The target was a DUF5666 domain-containing protein from Lichenibacterium, possibly a single domain of it.

Target sequence: MSDTVTLSGTVADVFAHRFTLKGEGGTVLADLGPKGAERIRLAPGDVVTVTGDAKPSEIKVRTVLRAGETVEVPQGPKPHGKPHGRPGDRSEAA

Starting minibinder sequence: DPENFIVDIFQTEKYVFFKNKNGIFYYINKKSEKDKKVKDKKQKKFRKYFKKGKAKKLVKELEKEQ

Structure prediction before any mutation:
């Protein structure tokens, strides 16, 4: 089981799909994952509130609140036998 | 648990080095998704170099294989 935490602070370092968040309690390492990093483009100096799951050395981010906007980190894709909703989809033709 | 927080961090070109609240050093290769604990034998040298901001010495010490 992991603990859910909510932390606020200022983004300090950004690298790969992670960033550091400097808050009153200290600096934490936060992990957006590859998809999250594409969706949420953070920069040093951004003031954010992060909710996620606490792991031994990082937070696995679920949401980021910045400037009144909350962005959710996507879960990994799961194939569900999709593309059934578009009978006219041209990408099906070889 | 908030007790997992990093209390200090030092970024270099290739690695990010960090110390958790228990004084243990970890690192991430910037191209990797996974953090790794610095070997116990190296922890004292890492504390010394980390405190002094010796980026090249941290990288060199980490990259010693033996």
């Amino acid at each position: 089981m992991s603990d859910t935490v909510t932390l606020s602070g200022t983004v300090a370092d950004v690298f790969a799909h992670r960033f550091t968040l400097k808050g009153e309690g200290g600096t934490v390492l936060a992990d957006l994952g590859p998809k999250g990093a594409e969706r949420i483009r953070l920069a040093p100096g951004d003031v954010v509130t992060v909710t996620g799951d606490a792991k031994p050395s990082e937070i696995k981010v679920r949401t980021v609140l910045r400037a009144g906007e909350t962005v959710e980190v996507p879960q990994g894709p799961k194939p569900h036998g999709k593309p059934h909703g578009r009978p006219g989809d041209r990408s099906e033709a070889a | 648990d908030p007790e997992n927080f990093i209390v200090d961090i030092f970024q270099t070109e290739k690695y990010v080095f960090f110390k958790n609240k228990n004084g243990i050093f970890y690192y991430i290769n910037k191209k990797s998704e996974k953090d790794k604990k610095v070997k116990d034998k190296k922890q004292k040298k890492f504390r010394k170099y980390f405190k002094k901001g010796k980026a090249k010495k941290l990288v060199k010490e980490l990259e010693k294989e033996q």

All structures and outcomes here were computed, and none was confirmed by experiment.

The first mutant combined Asp1Tyr, Phe5Arg and Ile6Leu in the binder's N-terminal loop. The starting design, which served as the reference, had no reliable pose from which to read contacts. With these mutations, predicted affinity stayed where it was, and the reference was kept. The mutant could not be placed reliably either.

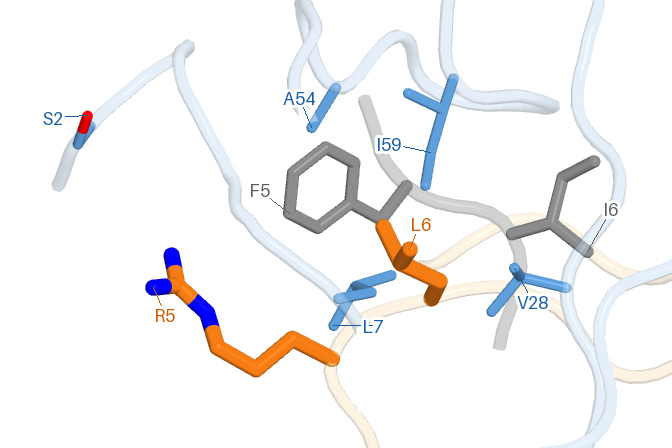
Phe5Arg and Ile6Leu near target Leu7, Val28 and Ile59, with the old binder laid onto the new pose (old side chains gray, new ones orange, target residues blue). Here and below, any dashes link polar atoms that lie close in one sampled model; a bond that most other predictions lack is treated as absent in the text.

Phe5Glu, in the same loop, was paired with Glu33Gln in the binder's fourth strand, where the original contacts were also unknown. The outcome was a predicted loss of binding. The pose remained uncertain, so contacts offered no explanation.

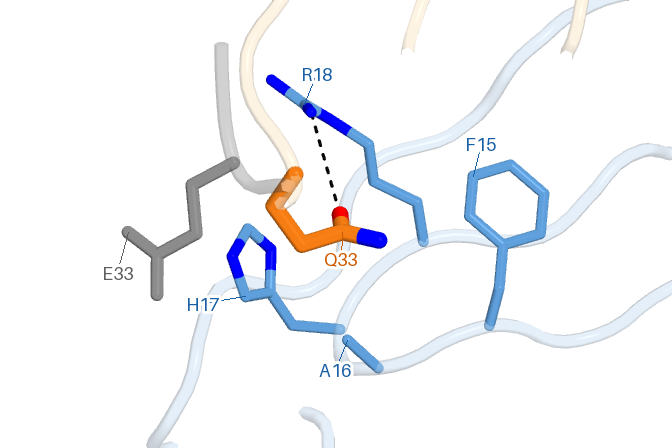
Glu33Gln near target Phe15, Ala16, His17 and Arg18, with the old binder laid onto the new pose.

Val16Glu replaced a second-strand residue that had no established target partner. It amounted to a downgrade in predicted binding. No dependable pose emerged, though a charge in place of a strand-favoring hydrophobic residue may have been poorly accommodated.

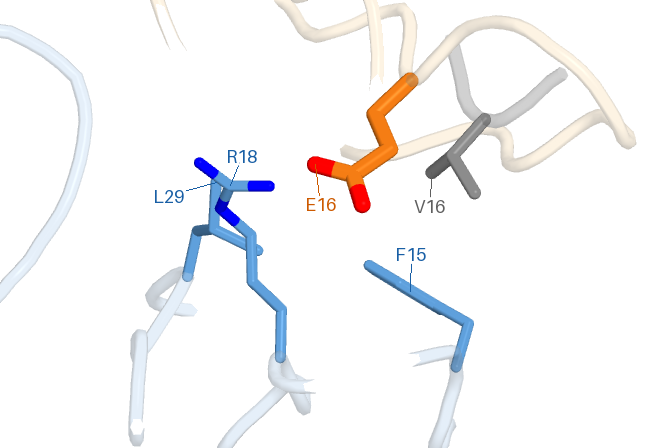
Val16Glu beside target Phe15, Arg18 and Leu29.

Phe5His and Ser32Leu changed two loop residues whose contacts were undefined. Once they were made, the binder was expected to grip the target more loosely than the reference. Its placement stayed unresolved, and neither mutation could be singled out.

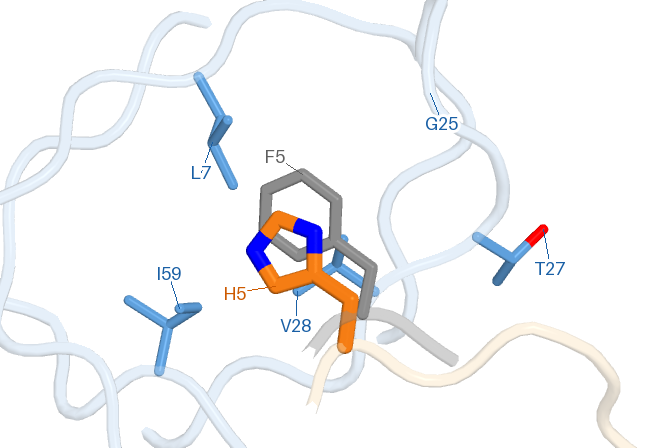
Phe5His near target Leu7, Thr27, Val28 and Ile59.

Glu33Gln was then tested alone on the same unplaced reference. This mutant was predicted to bind about the same and was set aside, still without a clear pose. That suggested Phe5Glu had been the costly half of the earlier pair.

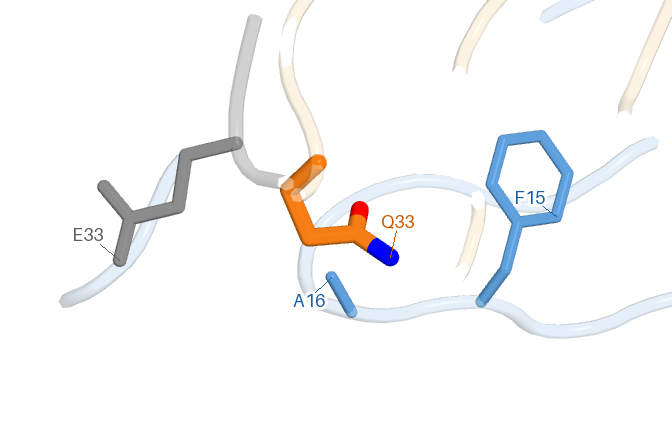
Glu33Gln near target Phe15 and Ala16, with the old binder laid onto the new pose.

Ile28Tyr, in the third strand, came with Lys30Gln in the following loop; neither original residue had known contacts. Applied to the reference, the pair was neutral for modelled binding and was not retained. Tyr28 rested on target Phe15 and Ala16 while Gln30 grazed Phe15, but these contacts brought no evident advantage.

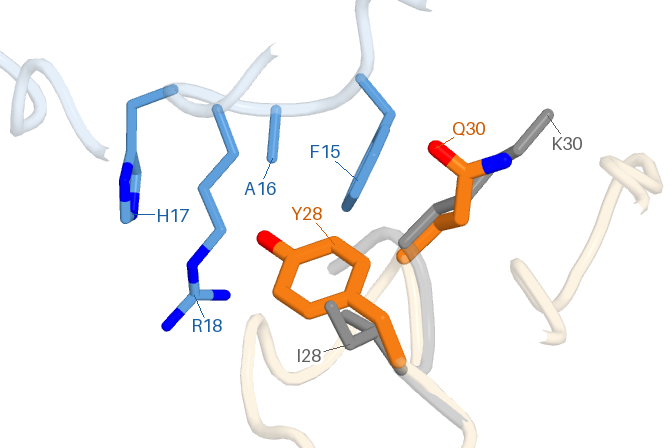
Ile28Tyr and Lys30Gln near target Phe15, Ala16, His17 and Arg18, with the old binder laid onto the new pose.

Asn4Tyr replaced a small polar residue of the N-terminal loop, again with no defined partner. With this mutation, predicted affinity rose, and the mutant became the reference. The binder now had a credible pose, with Tyr4 against target Val5, Val28, Ala54, Glu58 and Ile59. The ring probably anchored the loop by covering a largely hydrophobic patch that asparagine was too small and polar to fill.

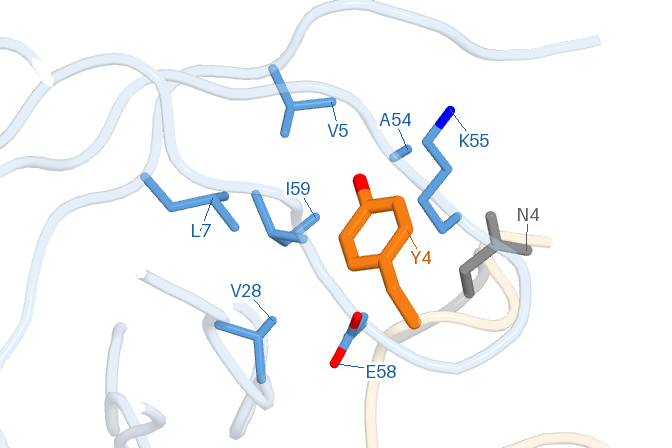
Asn4Tyr among target Val5, Val28, Ala54, Glu58 and Ile59.

Phe5Lys, Phe18Tyr and Glu33Ile were introduced together. Phe5 had lain on target Gly25, Gly26 and Val28, and second-strand Phe18 on target Leu29 and Ser57. Glu33 had packed against target Ala16 and His17, with a hydrogen bond to His17 and a backbone hydrogen bond to Arg18. The result was a loss of computed binding. The pose became unreliable again, perhaps because two hydrophobic contacts turned more polar while a hydrogen-bonding side chain was removed.

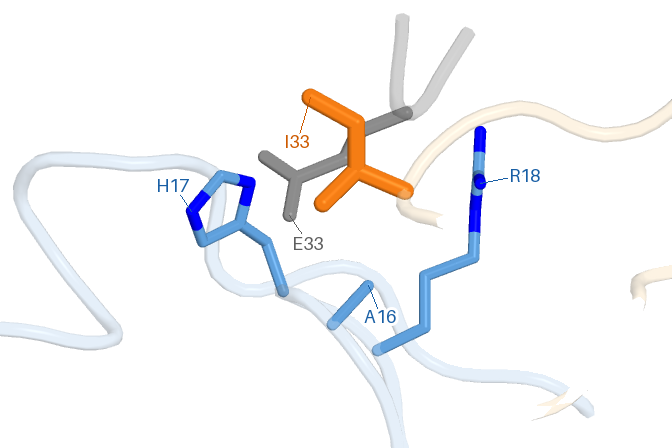
Glu33Ile beside target Ala16, His17 and Arg18.

Phe5Tyr added a hydroxyl to the ring lying on target Gly25, Gly26 and Val28. It counted as a neutral mutation for predicted binding, and the reference stood. Tyr5 kept those partners and also reached target Thr27. Glycines leave the backbone exposed, and either flat ring seemed able to cover it.

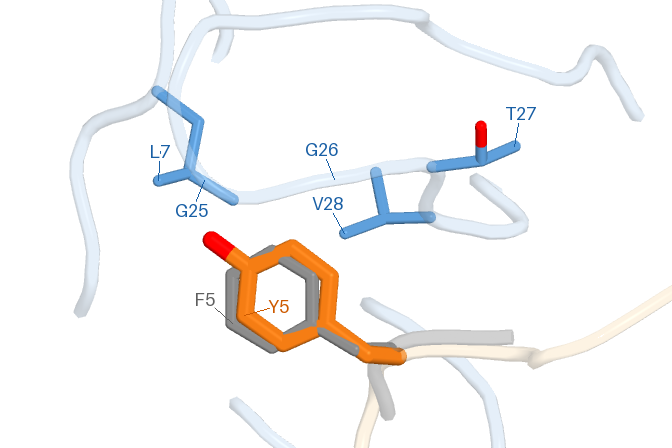
Phe5Tyr over target Gly25, Gly26, Thr27 and Val28.

Tyr26Trp and Asp35Asn altered the third and fourth strands. Tyr26 had packed on target Ser57. Asp35 had formed a salt bridge with target Arg18 and a hydrogen bond to Ser57, but sat near the like charges of target Asp31 and Glu58. Once both were made, the binder was predicted to grip far more tightly, and it became the reference. Trp26 covered target Pro56 as well as Ser57, while Asn35 gave up the salt bridge, kept the hydrogen bond and packed against Glu58. A broader ring on proline and relief of charge repulsion were both plausible causes, but neither was tested separately.

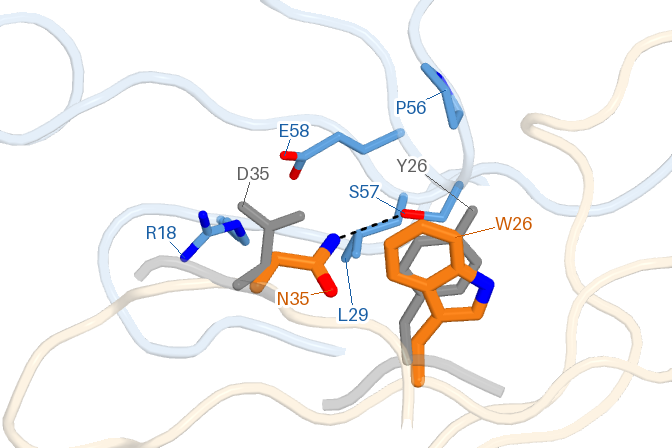
Tyr26Trp and Asp35Asn around target Arg18, Pro56, Ser57 and Glu58.

Ser32Thr changed a loop residue that had no lasting contact with the target. The mutant was modelled to bind about as well and was not adopted. Thr32 likewise stayed clear of the target. Binder Tyr4 picked up target Leu7 and binder Asn35 gained a hydrogen bond to target Glu58, without apparent benefit.

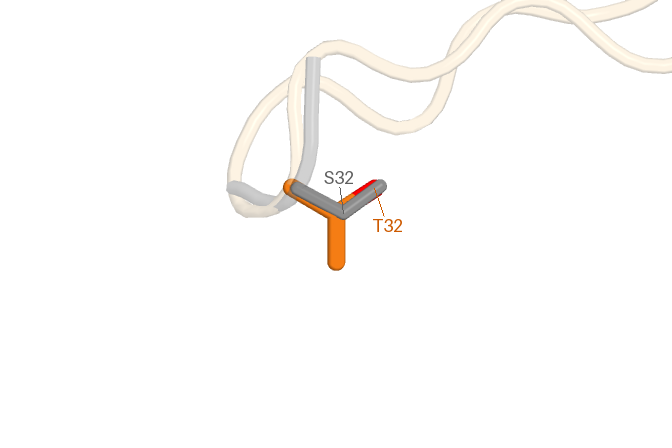
Ser32Thr, with no target residue close enough to be drawn.

Tyr4His, Phe5Ala and Asn35Thr came next. Tyr4 had contacted target Val28, Ala54, Glu58 and Ile59, Phe5 had covered target Gly25 through Val28, and Asn35 had engaged target Ser57 and Glu58. Applied to the reference, the set strongly disfavored predicted binding. His4 touched target Val5, Ala54 and Ile59 but lost Val28, Ala5 only brushed the surface, and Thr35 hydrogen-bonded to target Arg18 instead of Ser57. Reduced aromatic coverage was a likely cause, although the change at position 35 could also have contributed.

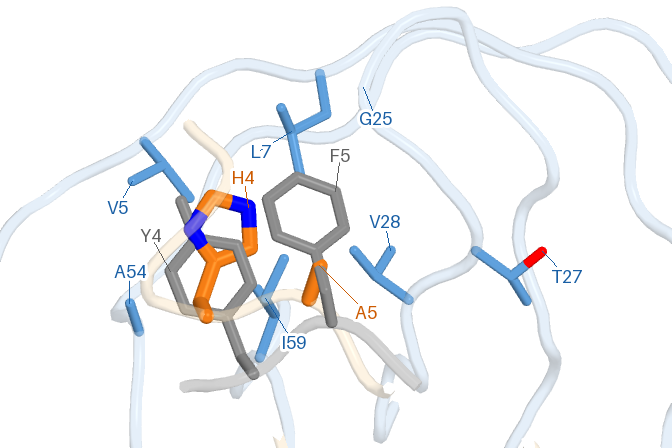
Tyr4His and Phe5Ala near target Val5, Gly25, Val28, Ala54 and Ile59.

Ile6Glu was combined with Asn35Phe. Ile6 had packed on target Thr27 and shared a backbone-to-backbone hydrogen bond with it, and Asn35 had hydrogen-bonded to target Ser57 and rested against Glu58. With these mutations, predicted affinity fell sharply. No trustworthy pose remained. A charge might have unsettled the backbone pairing, or a bulky nonpolar ring might have fitted badly among the polar neighbors of position 35.

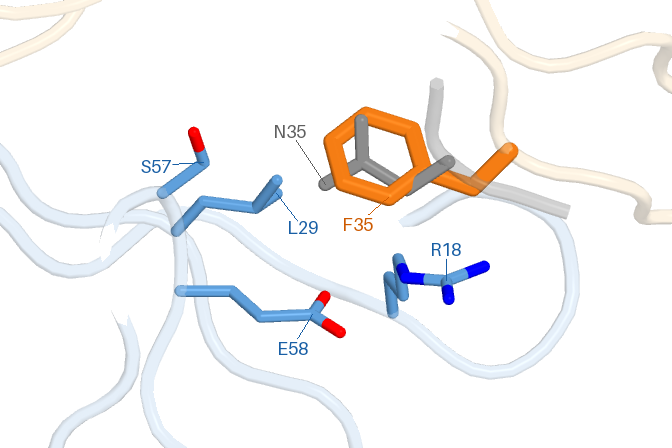
Asn35Phe near target Arg18, Leu29, Ser57 and Glu58.

Glu3Asp, Tyr4Gln and Phe5Arg rewrote the N-terminal loop. Glu3 had leaned on target Pro56, Tyr4 on the patch around target Val28 and Ile59, and Phe5 on target Gly25 through Val28. The outcome was a large predicted loss of binding. Asp3 hardly reached Pro56, and Gln4 lost Val28. Gln4 and Arg5 kept some packing and hydrogen-bonded to the backbone of target Lys55 and Gly25, respectively, but exposed hydrogen bonds probably could not replace two buried rings.

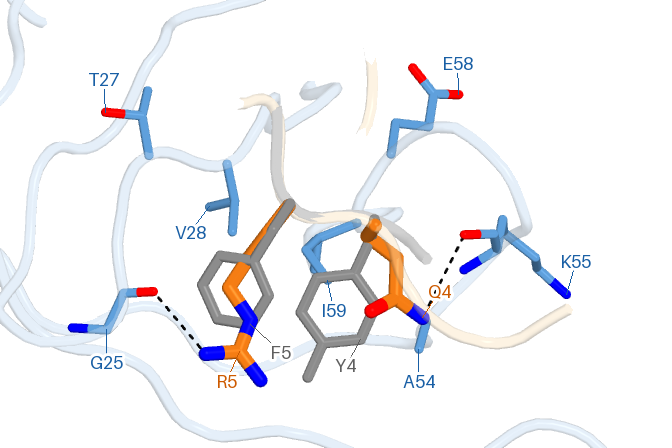
Tyr4Gln and Phe5Arg near target Gly25, Val28, Lys55 and Ile59.

Phe18Leu shrank the side chain that sat on target Leu29 and Ser57. It proved neutral for computed binding, and Phe18 was kept. Leu18 made only glancing contact with both, and the hydrogen bond to Ser57 passed from binder Asn35 to binder Trp26. Close packing at position 18 therefore seemed dispensable.

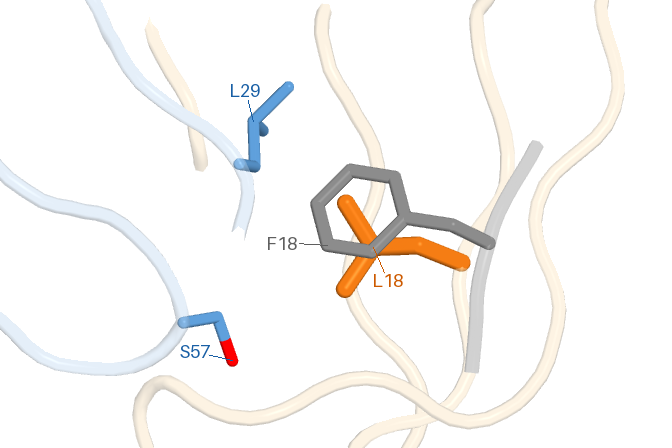
Phe18Leu beside target Leu29 and Ser57.

Phe5Tyr returned alongside Asn20Leu, in the second strand, and Lys39Ser, in a loop. Phe5 had covered target Gly25 through Val28, whereas Asn20 and Lys39 had no persistent target contacts. Once these were made, the binder was expected to hold the target much more tightly, and the mutant became the reference. Tyr5 lay on target Gly25, Gly26 and Val28, Leu20 packed on target Ser57, and Ser39 stayed off the interface. Binder Ile6 gained target Val28 and Leu29, and binder Ile28 gained Leu29, while the Glu3 packing on target Pro56 and the Tyr4 packing on target Glu58 fell away. Since Phe5Tyr alone had been neutral on an earlier reference, Leu20 was a plausible contributor, though no mutant isolated it.

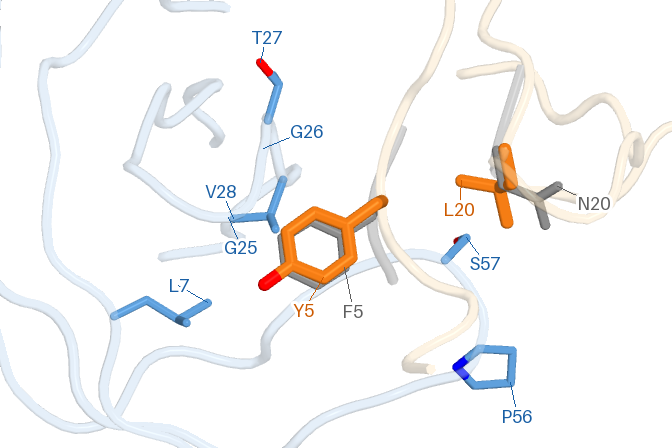
Phe5Tyr and Asn20Leu near target Gly25, Gly26, Val28, Pro56 and Ser57.

Glu3Asn, Tyr4Asp and Lys34Ala were tested together. Glu3 had skimmed target Pro56, Tyr4 had packed on target Val28, Ala54, Ser57 and Ile59, and fourth-strand Lys34 had grazed target Arg18. This mutant was predicted to bind worse and was dropped. Asn3 brushed target Ala54, Asp4 scarcely met Val28 and Pro56, and Ala34 still grazed Arg18. Trading the anchoring ring for a short, charged side chain was the likeliest cause.

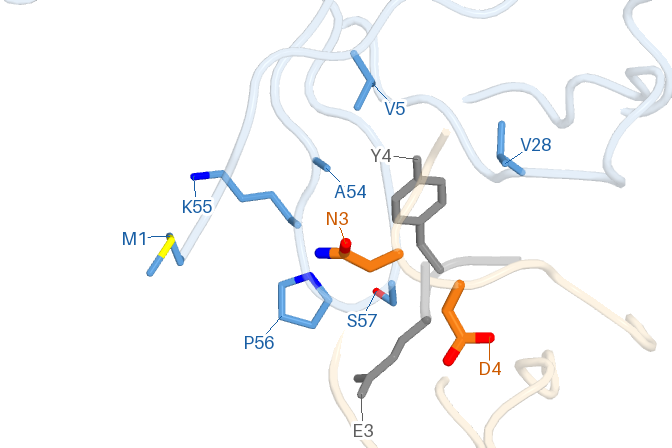
Tyr4Asp and Glu3Asn near target Val28, Ala54, Pro56 and Ser57.

The best design carried Asn4Tyr, Phe5Tyr, Asn20Leu, Tyr26Trp, Asp35Asn and Lys39Ser. It had a confidently modelled interface and was predicted to bind far better than the start.

Final sequence: DPEYYIVDIFQTEKYVFFKLKNGIFWYINKKSEKNKKVSDKKQKKFRKYFKKGKAKKLVKELEKEQ

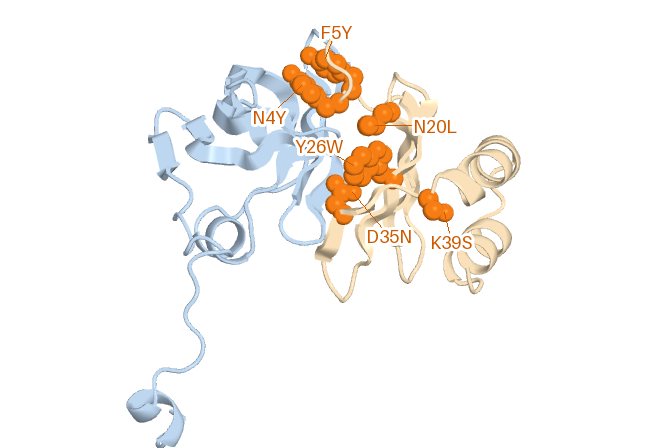
The final complex, with the target pale blue, the binder pale orange and the side chains that differ from the start as orange spheres.

Overall, the predictions favored aromatic and hydrophobic coverage of this target. The clearest single gain was tyrosine at binder position 4, on target Val28, Ala54 and Ile59. Position 5 accepted phenylalanine or tyrosine over target Gly25 and Gly26, and binder Ile6 paired its backbone with target Thr27 while packing on Val28 and Leu29. Binder Ile9, Val16 and Ile28 supplied hydrophobic contacts to target Phe15, and binder Glu33 met target Ala16, His17 and Arg18.

Around target Pro56 and Ser57, the favored combination was tryptophan at binder position 26, leucine at 20 and a neutral hydrogen-bonding asparagine at 35, with phenylalanine or leucine tolerated at 18. The predictions argued against glutamate at position 16. Once a pose was established, they also disfavored mutants with small or more polar replacements for the rings at 4 and 5, glutamate at 6, or threonine or phenylalanine at 35, though these were seen only in combination with other mutations.